# An antibody Fv against Ornithobacterium ADP-ribose pyrophosphatase

A loop tryptophan, next to a phenylalanine, marks this site on ADP-ribose pyrophosphatase from Ornithobacterium. The site also takes in a glutamate-rich helix and several other loops. All structures and outcomes here are computed predictions, and none has been confirmed by experiment.

Target sequence: MERLDAFTIRVYGILIHNNQLMRLKEPFWGEILYKMPGGGLEFGEGTLQCLARELKEELNLTLDQAELFYVQEDFIRSKFKTNEQLFTVYYKISCKNISDLQIIDKNIEEVNWINLDQLSPEDMSLPVDKIVVGKLLRELKN

Starting antibody: VH: QVQLQESGPGLVKPSQTLSLTCSFSGFKSVPSKLQFGWIRQPSGKGLEWLAHIKRMDRTDYNPSLKSRLTISKDTSKNQVSLKITSVTAADTAVYFCAHVHRFFDVIDYWGQGTLVTVSS VL: DIQMTQSTSSLSASVGDRVTITCRASQSISNNLNWYQQKPGKAVKLLIYYADRLKSGVPSRFSGSGSGTDYTLTISSLQQEDFATYFCQQNYNPPWTFGQGTKLEIK

Backbone model:
Amino acid sequence: MERLDAFTIRVYGILIHNNQLMRLKEPFWGEILYKMPGGGLEFGEGTLQCLARELKEELNLTLDQAELFYVQEDFIRSKFKTNEQLFTVYYKISCKNISDLQIIDKNIEEVNWINLDQLSPEDMSLPVDKIVVGKLLRELKN
Amino acid sequence: QVQLQESGPGLVKPSQTLSLTCSFSGFKSVPSKLQFGWIRQPSGKGLEWLAHIKRMDRTDYNPSLKSRLTISKDTSKNQVSLKITSVTAADTAVYFCAHVHRFFDVIDYWGQGTLVTVSS
Amino acid sequence: DIQMTQSTSSLSASVGDRVTITCRASQSISNNLNWYQQKPGKAVKLLIYYADRLKSGVPSRFSGSGSGTDYTLTISSLQQEDFATYFCQQNYNPPWTFGQGTKLEIK
């Protein structure tokens, strides 16, 4: 097992519109990932700036409101760089102009909208995304 | 299909500024997300990393040359540029433009290189 | 700066041979080690990244291994098109640095 000597920090958006969750299909170096929109935090930006930048650059969406939903509580080793520890932050978000959705970043193959009534943690590829979907579904029942 | 093409002056006199341009095309990602670097190779010698331009135009330079180097990216022209000031014969090399993949910081595509000779 | 050493500058081999090229870093680089192939007049080609991961489109006869400071590139059955110069490179800490290269020649 590779010795841990770095963090990878990622910020994701839980975008719900018309009772459906946005999910991206994105190839990544030999695999297909089903994930929430977002990306890696860059030096010089905060988490909301990161999320707003990724939404605009990838999908032509303008972030409107954001509410902190989940900060990773458990140790997770990065699946891809095994010397890195994963740290993730999730926001529930809205965007001003969903009708203007456009796949700008062609690394994204598809945007799917998963009905919340049929949503399962197994609709996501990444371990923390699965945890977040589980938390989301529990809260929606209340 | 990814393409990177270097363009340079061929011959530069000592003390002048060397200017290089790289035209890029064929990438799936939007130009603002693309990261590039410059690498050089003197004749029969090893490879030397010079500069890296990242997202939000953040830059890293080889510290041994950083006071003389400027890397920039023009997304409207799909070009990356490198300037090296106050050149000497030691700057004679083949210069490569390269794409750097953001997730692993890996140089995954290189141009064919352009020779620059510094001679009086 | 992290120095990368390829102790062998030139290797002679025949088509069909198994070839191993070694690379040593002056400090641990946590598998942040890449392998490149260079042929005259052609663009340099990435073969292996993160020590042991094969770049898409690269033939499976190429493989990488190692950890810490010691890394290897293996070509399991050498083909005519594999005669080239091979460089290792660390991307653990800037400045990123390359080995001096190992030229693989036809015996």
């Amino acid at each position: 097992m590779e010795r841990l000597d770095a963090f990878t920090i990622r910020v994701y958006g839980i975008l719900i519109h018309n009772n459906q969750l946005m999910r991206l299909k994105e190839p990544f170096w030999g695999e297909i990932l089903y994930k929430m929109p977002g990306g890696g935090l860059e030096f010089g930006e905060g988490t909301l700036q990161c999320l707003a930048r990724e939404l605009k650059e990838e999908l032509n969406l303008t972030l409107d409101q954001a509410e902190l939903f989940y900060v990773q509580e458990d140790f997770i080793r990065s699946k891809f760089k095994t010397n890195e520890q994963l740290f993730t932050v999730y926001y529930k978000i809205s965007c001003k102009n969903i009708s203007d959705l456009q796949i700008i970043d062609k690394n994204i193959e598809e945007v799917n909208w998963i009905n919340l009534d049929q949503l399962s943690p197994e609709d996501m590829s990444l371990p923390v995304d699965k945890i977040v979907v589980g938390k989301l579904l529990r809260e929606l029942k209340n | 299909q990814v393409q990177l093409q270097e363009s340079g002056p061929g011959l530069v006199k000592p003390s002048q500024t060397l200017s290089l341009t790289c035209s890029f095309s064929g990438f799936k990602s939007v130009p603002s997300k693309l990261q590039f670097g410059w690498i050089r190779q003197p004749s029969g010698k090893g490879l030397e990393w010079l500069a890296h331009i990242k997202r939000m135009d953040r830059t890293d330079y080889n510290p041994s040359l950083k006071s003389r180097l400027t890397i920039s990216k023009d997304t409207s022209k799909n070009q990356v540029s490198l300037k090296i000031t106050s050149v000497t014969a030691a700057d004679t090399a083949v210069y490569f433009c390269a794409h750097v993949h953001r997730f692993f910081d890996v140089i995954d595509y290189w141009g064919q290189g352009t020779l620059v000779t510094v001679s009086s | 700066d992290i120095q990368m050493t390829q102790s062998t500058s030139s290797l002679s081999a025949s088509v069909g041979d198994r070839v191993t090229i070694t690379c040593r870093a002056s400090q641990s680089i946590s598998n942040n080690l890449n392998w490149y192939q260079q042929k005259p007049g052609k663009a340099v080609k990435l073969l292996i990244y993160y020590a042991d991961r094969l770049k898409s489109g690269v033939p499976s006869r190429f493989s990488g291994s190692g950890s810490g400071t010691d890394y290897t590139l293996t070509i399991s059955s050498l083909q005519q098109e594999d005669f080239a110069t091979y460089f290792c490179q660390q991307n653990y800490n800037p400045p990123w640095t390359f080995g001096q290269g190992t030229k693989l020649e036809i015996k």

Numbering runs sequentially along each chain. Antibody residues are labelled heavy or light, and all others belong to the target. Each variant is built on and compared with the baseline, the best design so far.

## The heavy loops and the light-chain edge

Variant 1 combines heavy Val30Tyr and heavy Met56Asp, and predicted affinity falls sharply. The valine rests against Ile104, and the methionine against Glu42 and Arg53. The variant cannot be placed reliably, so crowding by tyrosine or repulsion between aspartate and Glu42 remains conjecture.

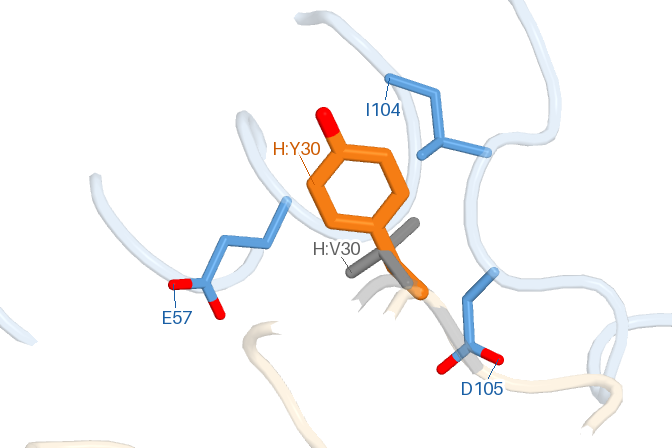
Heavy Val30Tyr near Glu57, Ile104 and Asp105, with the old side chain gray, the new one orange and target residues blue. Here and below, any dashes link polar atoms that lie close in one sampled model; the text goes by what most predictions agree on, which may be fewer bonds.

With heavy Arg58Tyr and heavy Phe103Thr, variant 2 comes out behind in the prediction. Tyrosine keeps arginine's hydrogen bond to the Phe43 backbone, and threonine still touches Phe28. Light Ser30 loses its bond to Asp5, but the contacts offer no clear cause.

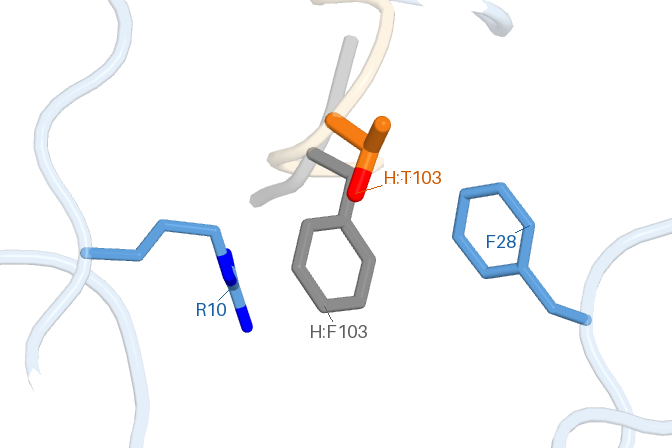
Heavy Phe103Thr with target Arg10 and Phe28.

Variant 3 carries light Ser30Asn and light Tyr49Trp, and predicted affinity holds about level. Asparagine keeps the hydrogen bond to Asp5 and trades contact with Asn83 for Arg3, while either aromatic ring lies against Trp29. Neither replacement is kept.

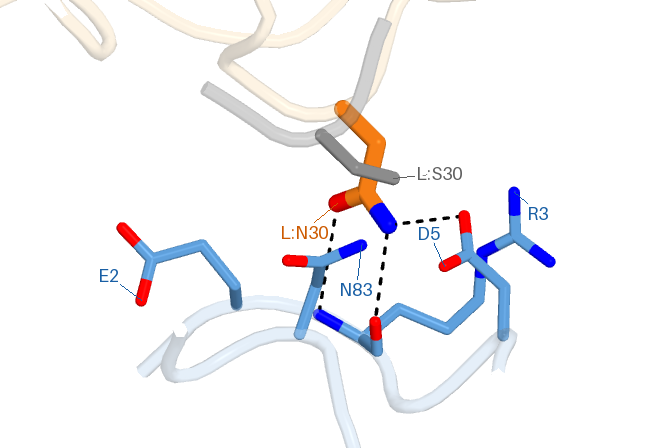
Light Ser30Asn with target Glu2, Arg3, Asp5 and Asn83.

Heavy Lys33Tyr and heavy Phe103Gln, in variant 4, are predicted to diminish binding greatly. The lysine forms salt bridges with Glu54, Glu58 and Asp105, which neutral tyrosine cannot make. That is a plausible cause, though no dependable structure emerges and the ring against Phe28 is also gone.

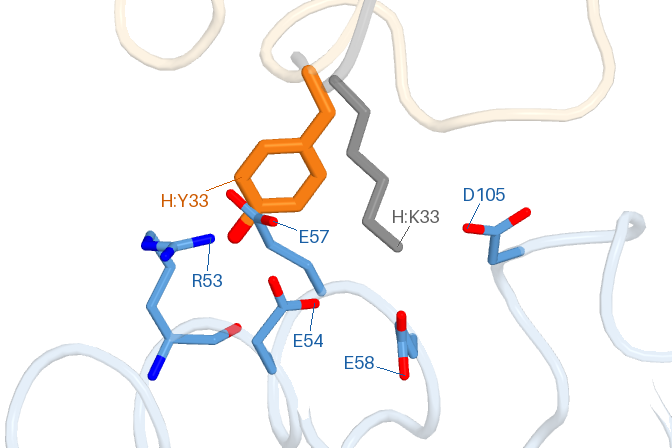
Heavy Lys33Tyr overlaid on the baseline pose, near target Glu54, Glu58 and Asp105.

## CDR-H3 and the surrounding loops

Variant 5 pairs heavy Arg102Glu with heavy Phe103Ser, and predicted affinity rises. The arginine only grazes Glu54, whereas glutamate lies against Phe28. Serine keeps the Phe28 contact, reaches Phe80 and hydrogen-bonds to Trp29, while heavy Phe104 gains a backbone bond to Phe80. A smaller side chain may let the loop settle closer, but neither replacement is tested alone. Both enter the baseline.

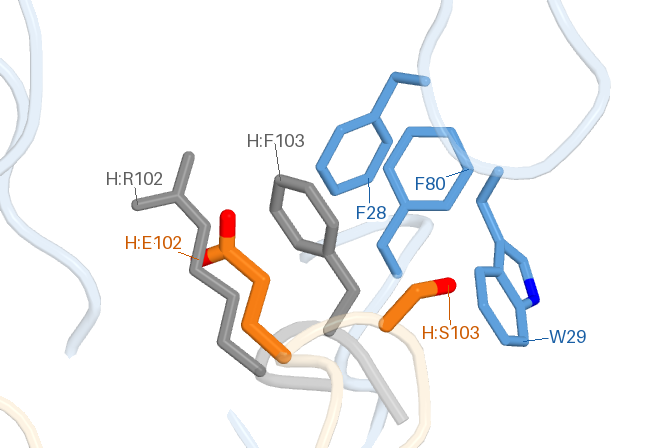
Heavy Phe103Ser and Arg102Glu by target Phe28, Trp29 and Phe80, with the old binder overlaid on the new pose.

Heavy Val30Tyr and heavy Lys33Tyr put variant 6 far behind in the prediction. In the baseline, the valine touches Asp105 and the lysine bridges to Glu54, Glu58 and Asp105. Added bulk and lost charge could both hurt, although the variant's placement is too uncertain to tell.

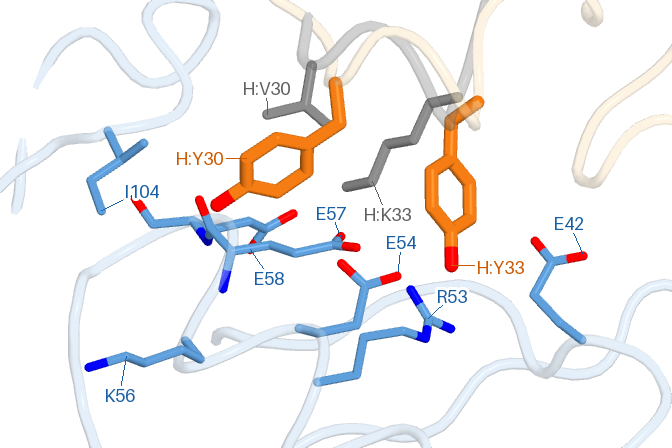
Heavy Lys33Tyr and Val30Tyr overlaid on the baseline pose, near target Glu54, Glu58 and Ile104.

In variant 7, heavy Glu102Arg and heavy Phe104Leu are predicted to diminish binding. Arginine leaves Phe28 for a salt bridge with Glu26. Leucine touches Trp29, Phe80 and Lys81 but lacks the backbone bond to Phe80, and heavy Ser103 loses Trp29 and Phe80. The loop's fit seems to outweigh the new charge pair.

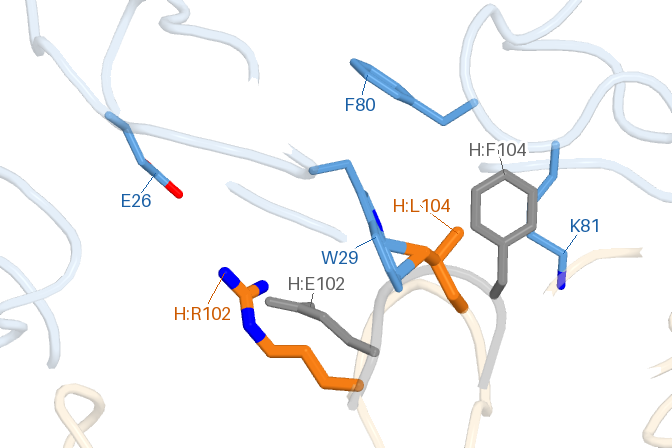
Heavy Phe104Leu and Glu102Arg by target Glu26, Trp29, Phe80 and Lys81, with the old binder overlaid on the new pose.

Variant 8 introduces heavy His101Val and light Tyr92Glu, and predicted affinity falls steeply. The histidine contacts Phe28 and Trp29, and the tyrosine contacts Arg3. No reliable complex results, but valine may cover the rings poorly, and glutamate may be repelled by Glu2 and Asp5.

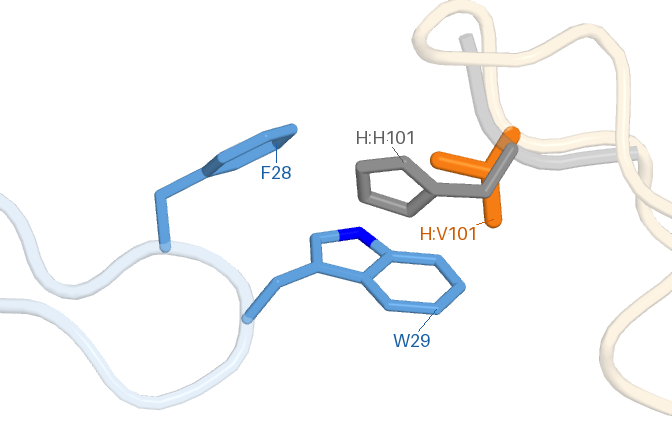
Heavy His101Val with target Phe28 and Trp29.

Carrying heavy Asp57Gly and heavy Ser103Glu, variant 9 comes out far behind in the prediction. The aspartate has no steady target partner, while the serine sits among Phe28, Trp29 and Phe80. Burying a charge there could be costly, and glycine could loosen CDR-H2, but the new geometry is unresolved.

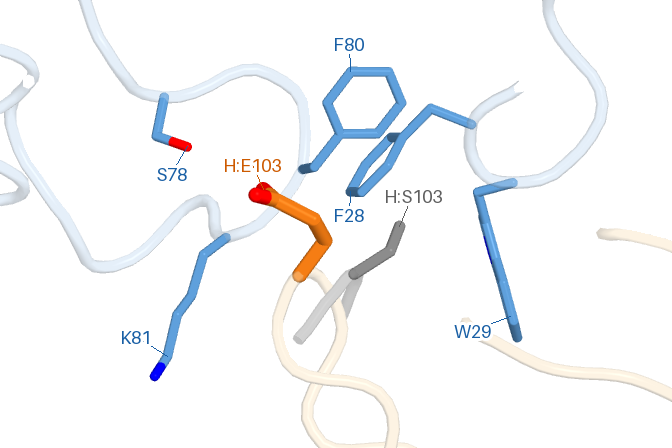
Heavy Ser103Glu overlaid on the baseline pose, among target Phe28, Trp29 and Phe80.

## The acidic surface and its flanks

Variant 10 has heavy Arg58Tyr and light Asn32Gln, which are predicted to diminish binding strongly. Tyrosine keeps the Phe43 contact and bonds to its backbone, and glutamine reaches Asn83 from a previously unengaged position. However, heavy Glu102 loses Phe28, and heavy Ser103 loses Phe80 and its bond to Trp29. Disturbing CDR-H3 may cost more than the new bonds supply.

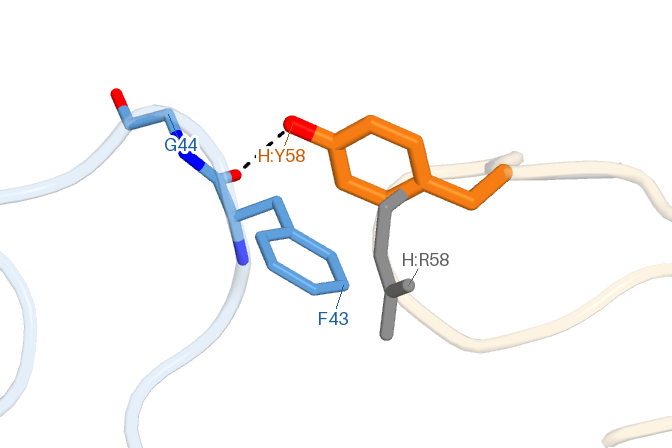
Heavy Arg58Tyr by target Phe43 and Gly44, with the old binder overlaid on the new pose.

With heavy Arg55Lys and light Tyr49Ile in variant 11, predicted affinity falls. Lysine preserves the salt bridges to Glu42 and Glu54. Isoleucine still touches Trp29 but has no hydroxyl to bond with it, and heavy Ser103 loses its Trp29 bond too. The cost may therefore lie around the tryptophan.

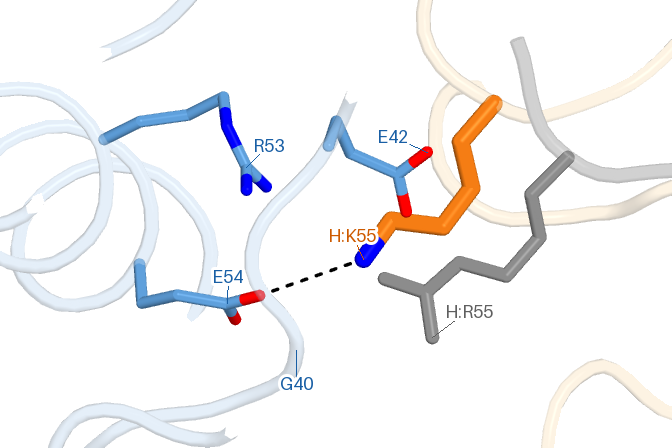
Heavy Arg55Lys with target Glu42, Arg53 and Glu54.

Heavy Lys33Phe and light Ser30Arg leave variant 12 far behind in the prediction. The serine only brushes Glu2, whereas the lysine pairs with Glu54, Glu58 and Asp105. There is no trustworthy pose to inspect, but a nonpolar ring among carboxylates seems the likelier problem.

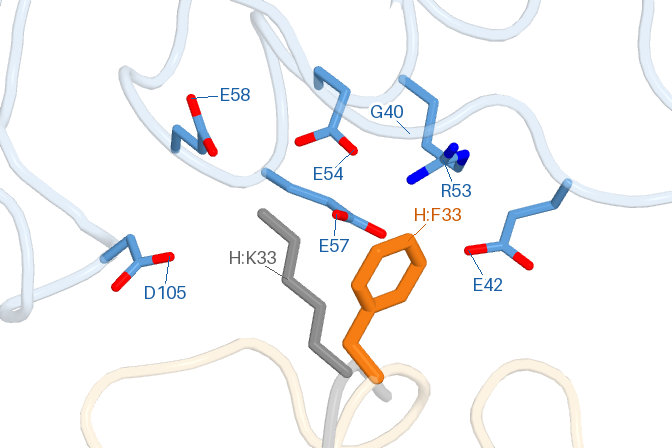
Heavy Lys33Phe overlaid on the baseline pose, near target Glu54, Glu58 and Asp105.

## The target's loops and N-terminus

Variant 13 combines heavy Ser29Tyr and heavy Phe104Trp, and predicted affinity falls. Tyrosine leans on Asn107, which serine hardly reaches. Tryptophan keeps the Phe80 backbone bond and the Thr82 contact while spreading over Trp29 and Lys81. Heavy Ser103 again loses Phe80 and its Trp29 bond, suggesting that the larger ring displaces its neighbour.

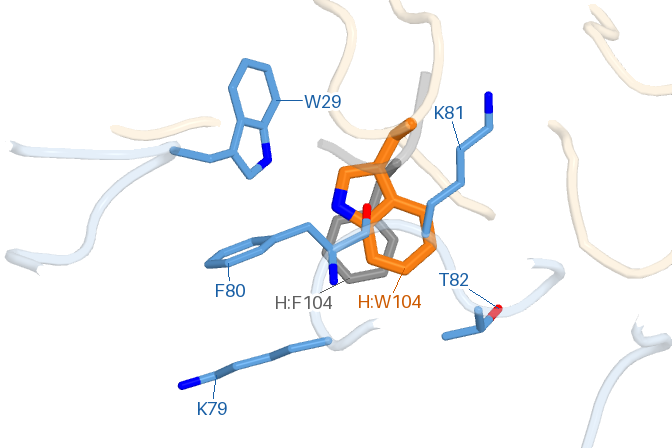
Heavy Phe104Trp with target Trp29, Phe80, Lys81 and Thr82.

Heavy Ser29Arg and light Tyr92Arg, in variant 14, are predicted to boost binding. The heavy arginine turns a marginal position into a salt bridge with Glu26. The light arginine exchanges tyrosine's Arg3 contact for salt bridges with Glu2 and Asp5. Both complement acidic patches, so either could be responsible, and both join the baseline.

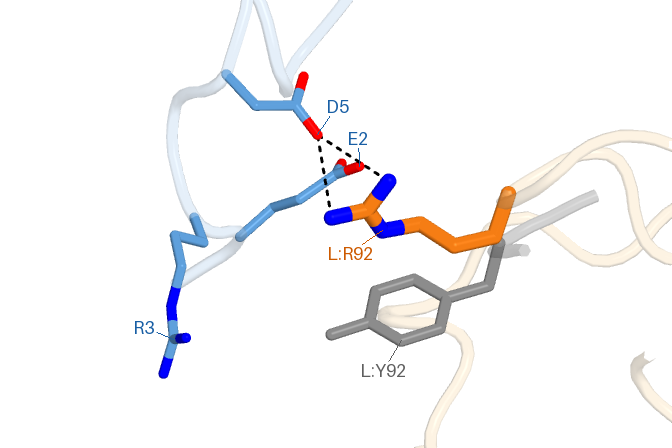
Light Tyr92Arg with target Glu2, Arg3 and Asp5.

Variant 15, with heavy Arg29His and light Tyr50Val, comes out ahead in the prediction and becomes the baseline. Histidine gives up Glu26 to hydrogen-bond with Asp105 and rest against Asn107. Valine still touches Thr82, whose hydrogen bond passes from the tyrosine to light Asn32. Heavy Glu102 and heavy Phe104 gain contact with Lys81, perhaps because valine leaves that target loop more room.

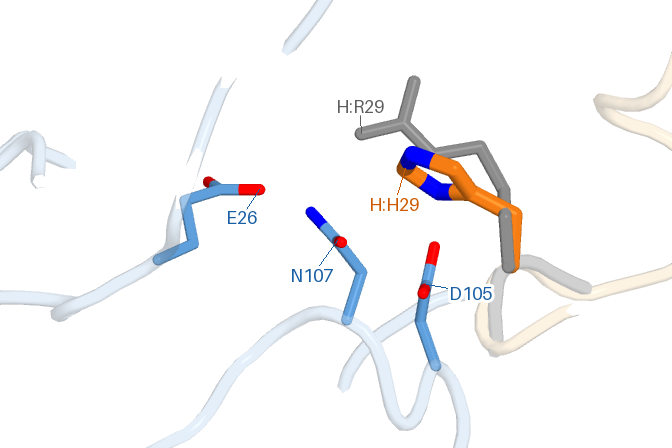
Heavy Arg29His with target Glu26, Asp105 and Asn107.

In variant 16, heavy Asp105Gly and light Arg92Lys are predicted to diminish binding. Lysine maintains the salt bridge to Asp5, but glycine forfeits the one to Lys81. CDR-H3 also loses its backbone bonds to Phe80 and Lys81, so the aspartate may help hold the loops together.

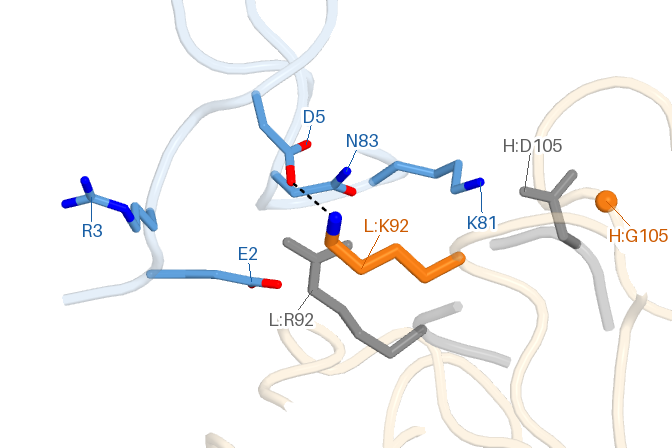
Light Arg92Lys and heavy Asp105Gly with target Arg3, Asp5 and Lys81.

Variant 17 carries heavy Val30Tyr and heavy Val106Ile, and predicted affinity falls sharply. Isoleucine stays against Trp29. Tyrosine keeps Ile104 but loses target Asp105, and heavy Lys33 fits less closely against Glu58. These modest shifts do not fully explain so large a drop.

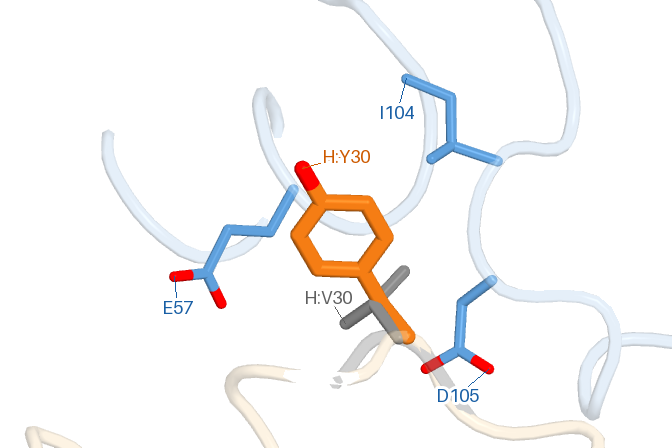
Heavy Val30Tyr with target Glu57, Ile104 and Asp105.

## The whole interface

Variant 15 is the best design overall, far ahead of the start in the prediction and with a confidently modelled interface. It carries heavy Ser29His, Arg102Glu and Phe103Ser, plus light Tyr50Val and Tyr92Arg.

Final antibody: VH: QVQLQESGPGLVKPSQTLSLTCSFSGFKHVPSKLQFGWIRQPSGKGLEWLAHIKRMDRTDYNPSLKSRLTISKDTSKNQVSLKITSVTAADTAVYFCAHVHESFDVIDYWGQGTLVTVSS VL: DIQMTQSTSSLSASVGDRVTITCRASQSISNNLNWYQQKPGKAVKLLIYVADRLKSGVPSRFSGSGSGTDYTLTISSLQQEDFATYFCQQNRNPPWTFGQGTKLEIK

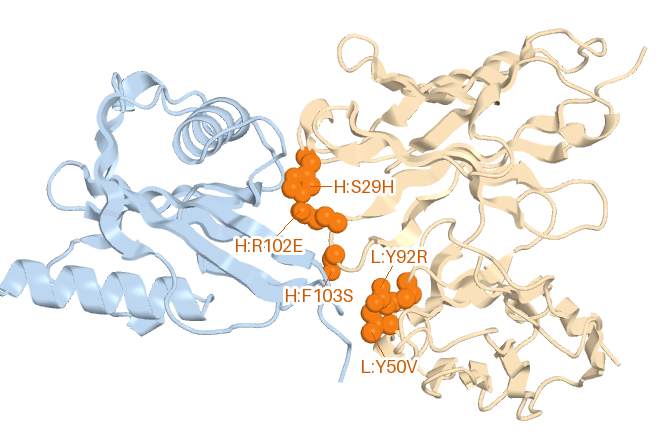
The final complex, with the target pale blue, the binder pale orange and side chains that differ from the start as orange spheres.

The predictions favor a CDR-H3 fitted closely to Phe28, Trp29 and the Phe80 loop. On the heavy chain, that means His101 against the rings, Glu102 together with a small Ser103, Phe104 bonding through its backbone, and Asp105 facing target Lys81. Light Tyr49 adds an aromatic contact with Trp29.

Toward the acidic patches, they favor positive charge at heavy 33, heavy 55 and light 92. At the edges, they prefer a hydrogen-bonding histidine at heavy 29 alongside compact valines at heavy 30 and light 50.

They disfavor variants with an aromatic ring at heavy 33, tyrosine at heavy 30 or 58, leucine or tryptophan at heavy 104, or glutamate at heavy 103 or light 92. Because replacements come in pairs, each single-position preference is an inference. Across the series, extra contacts elsewhere do not make up for a less well-seated CDR-H3.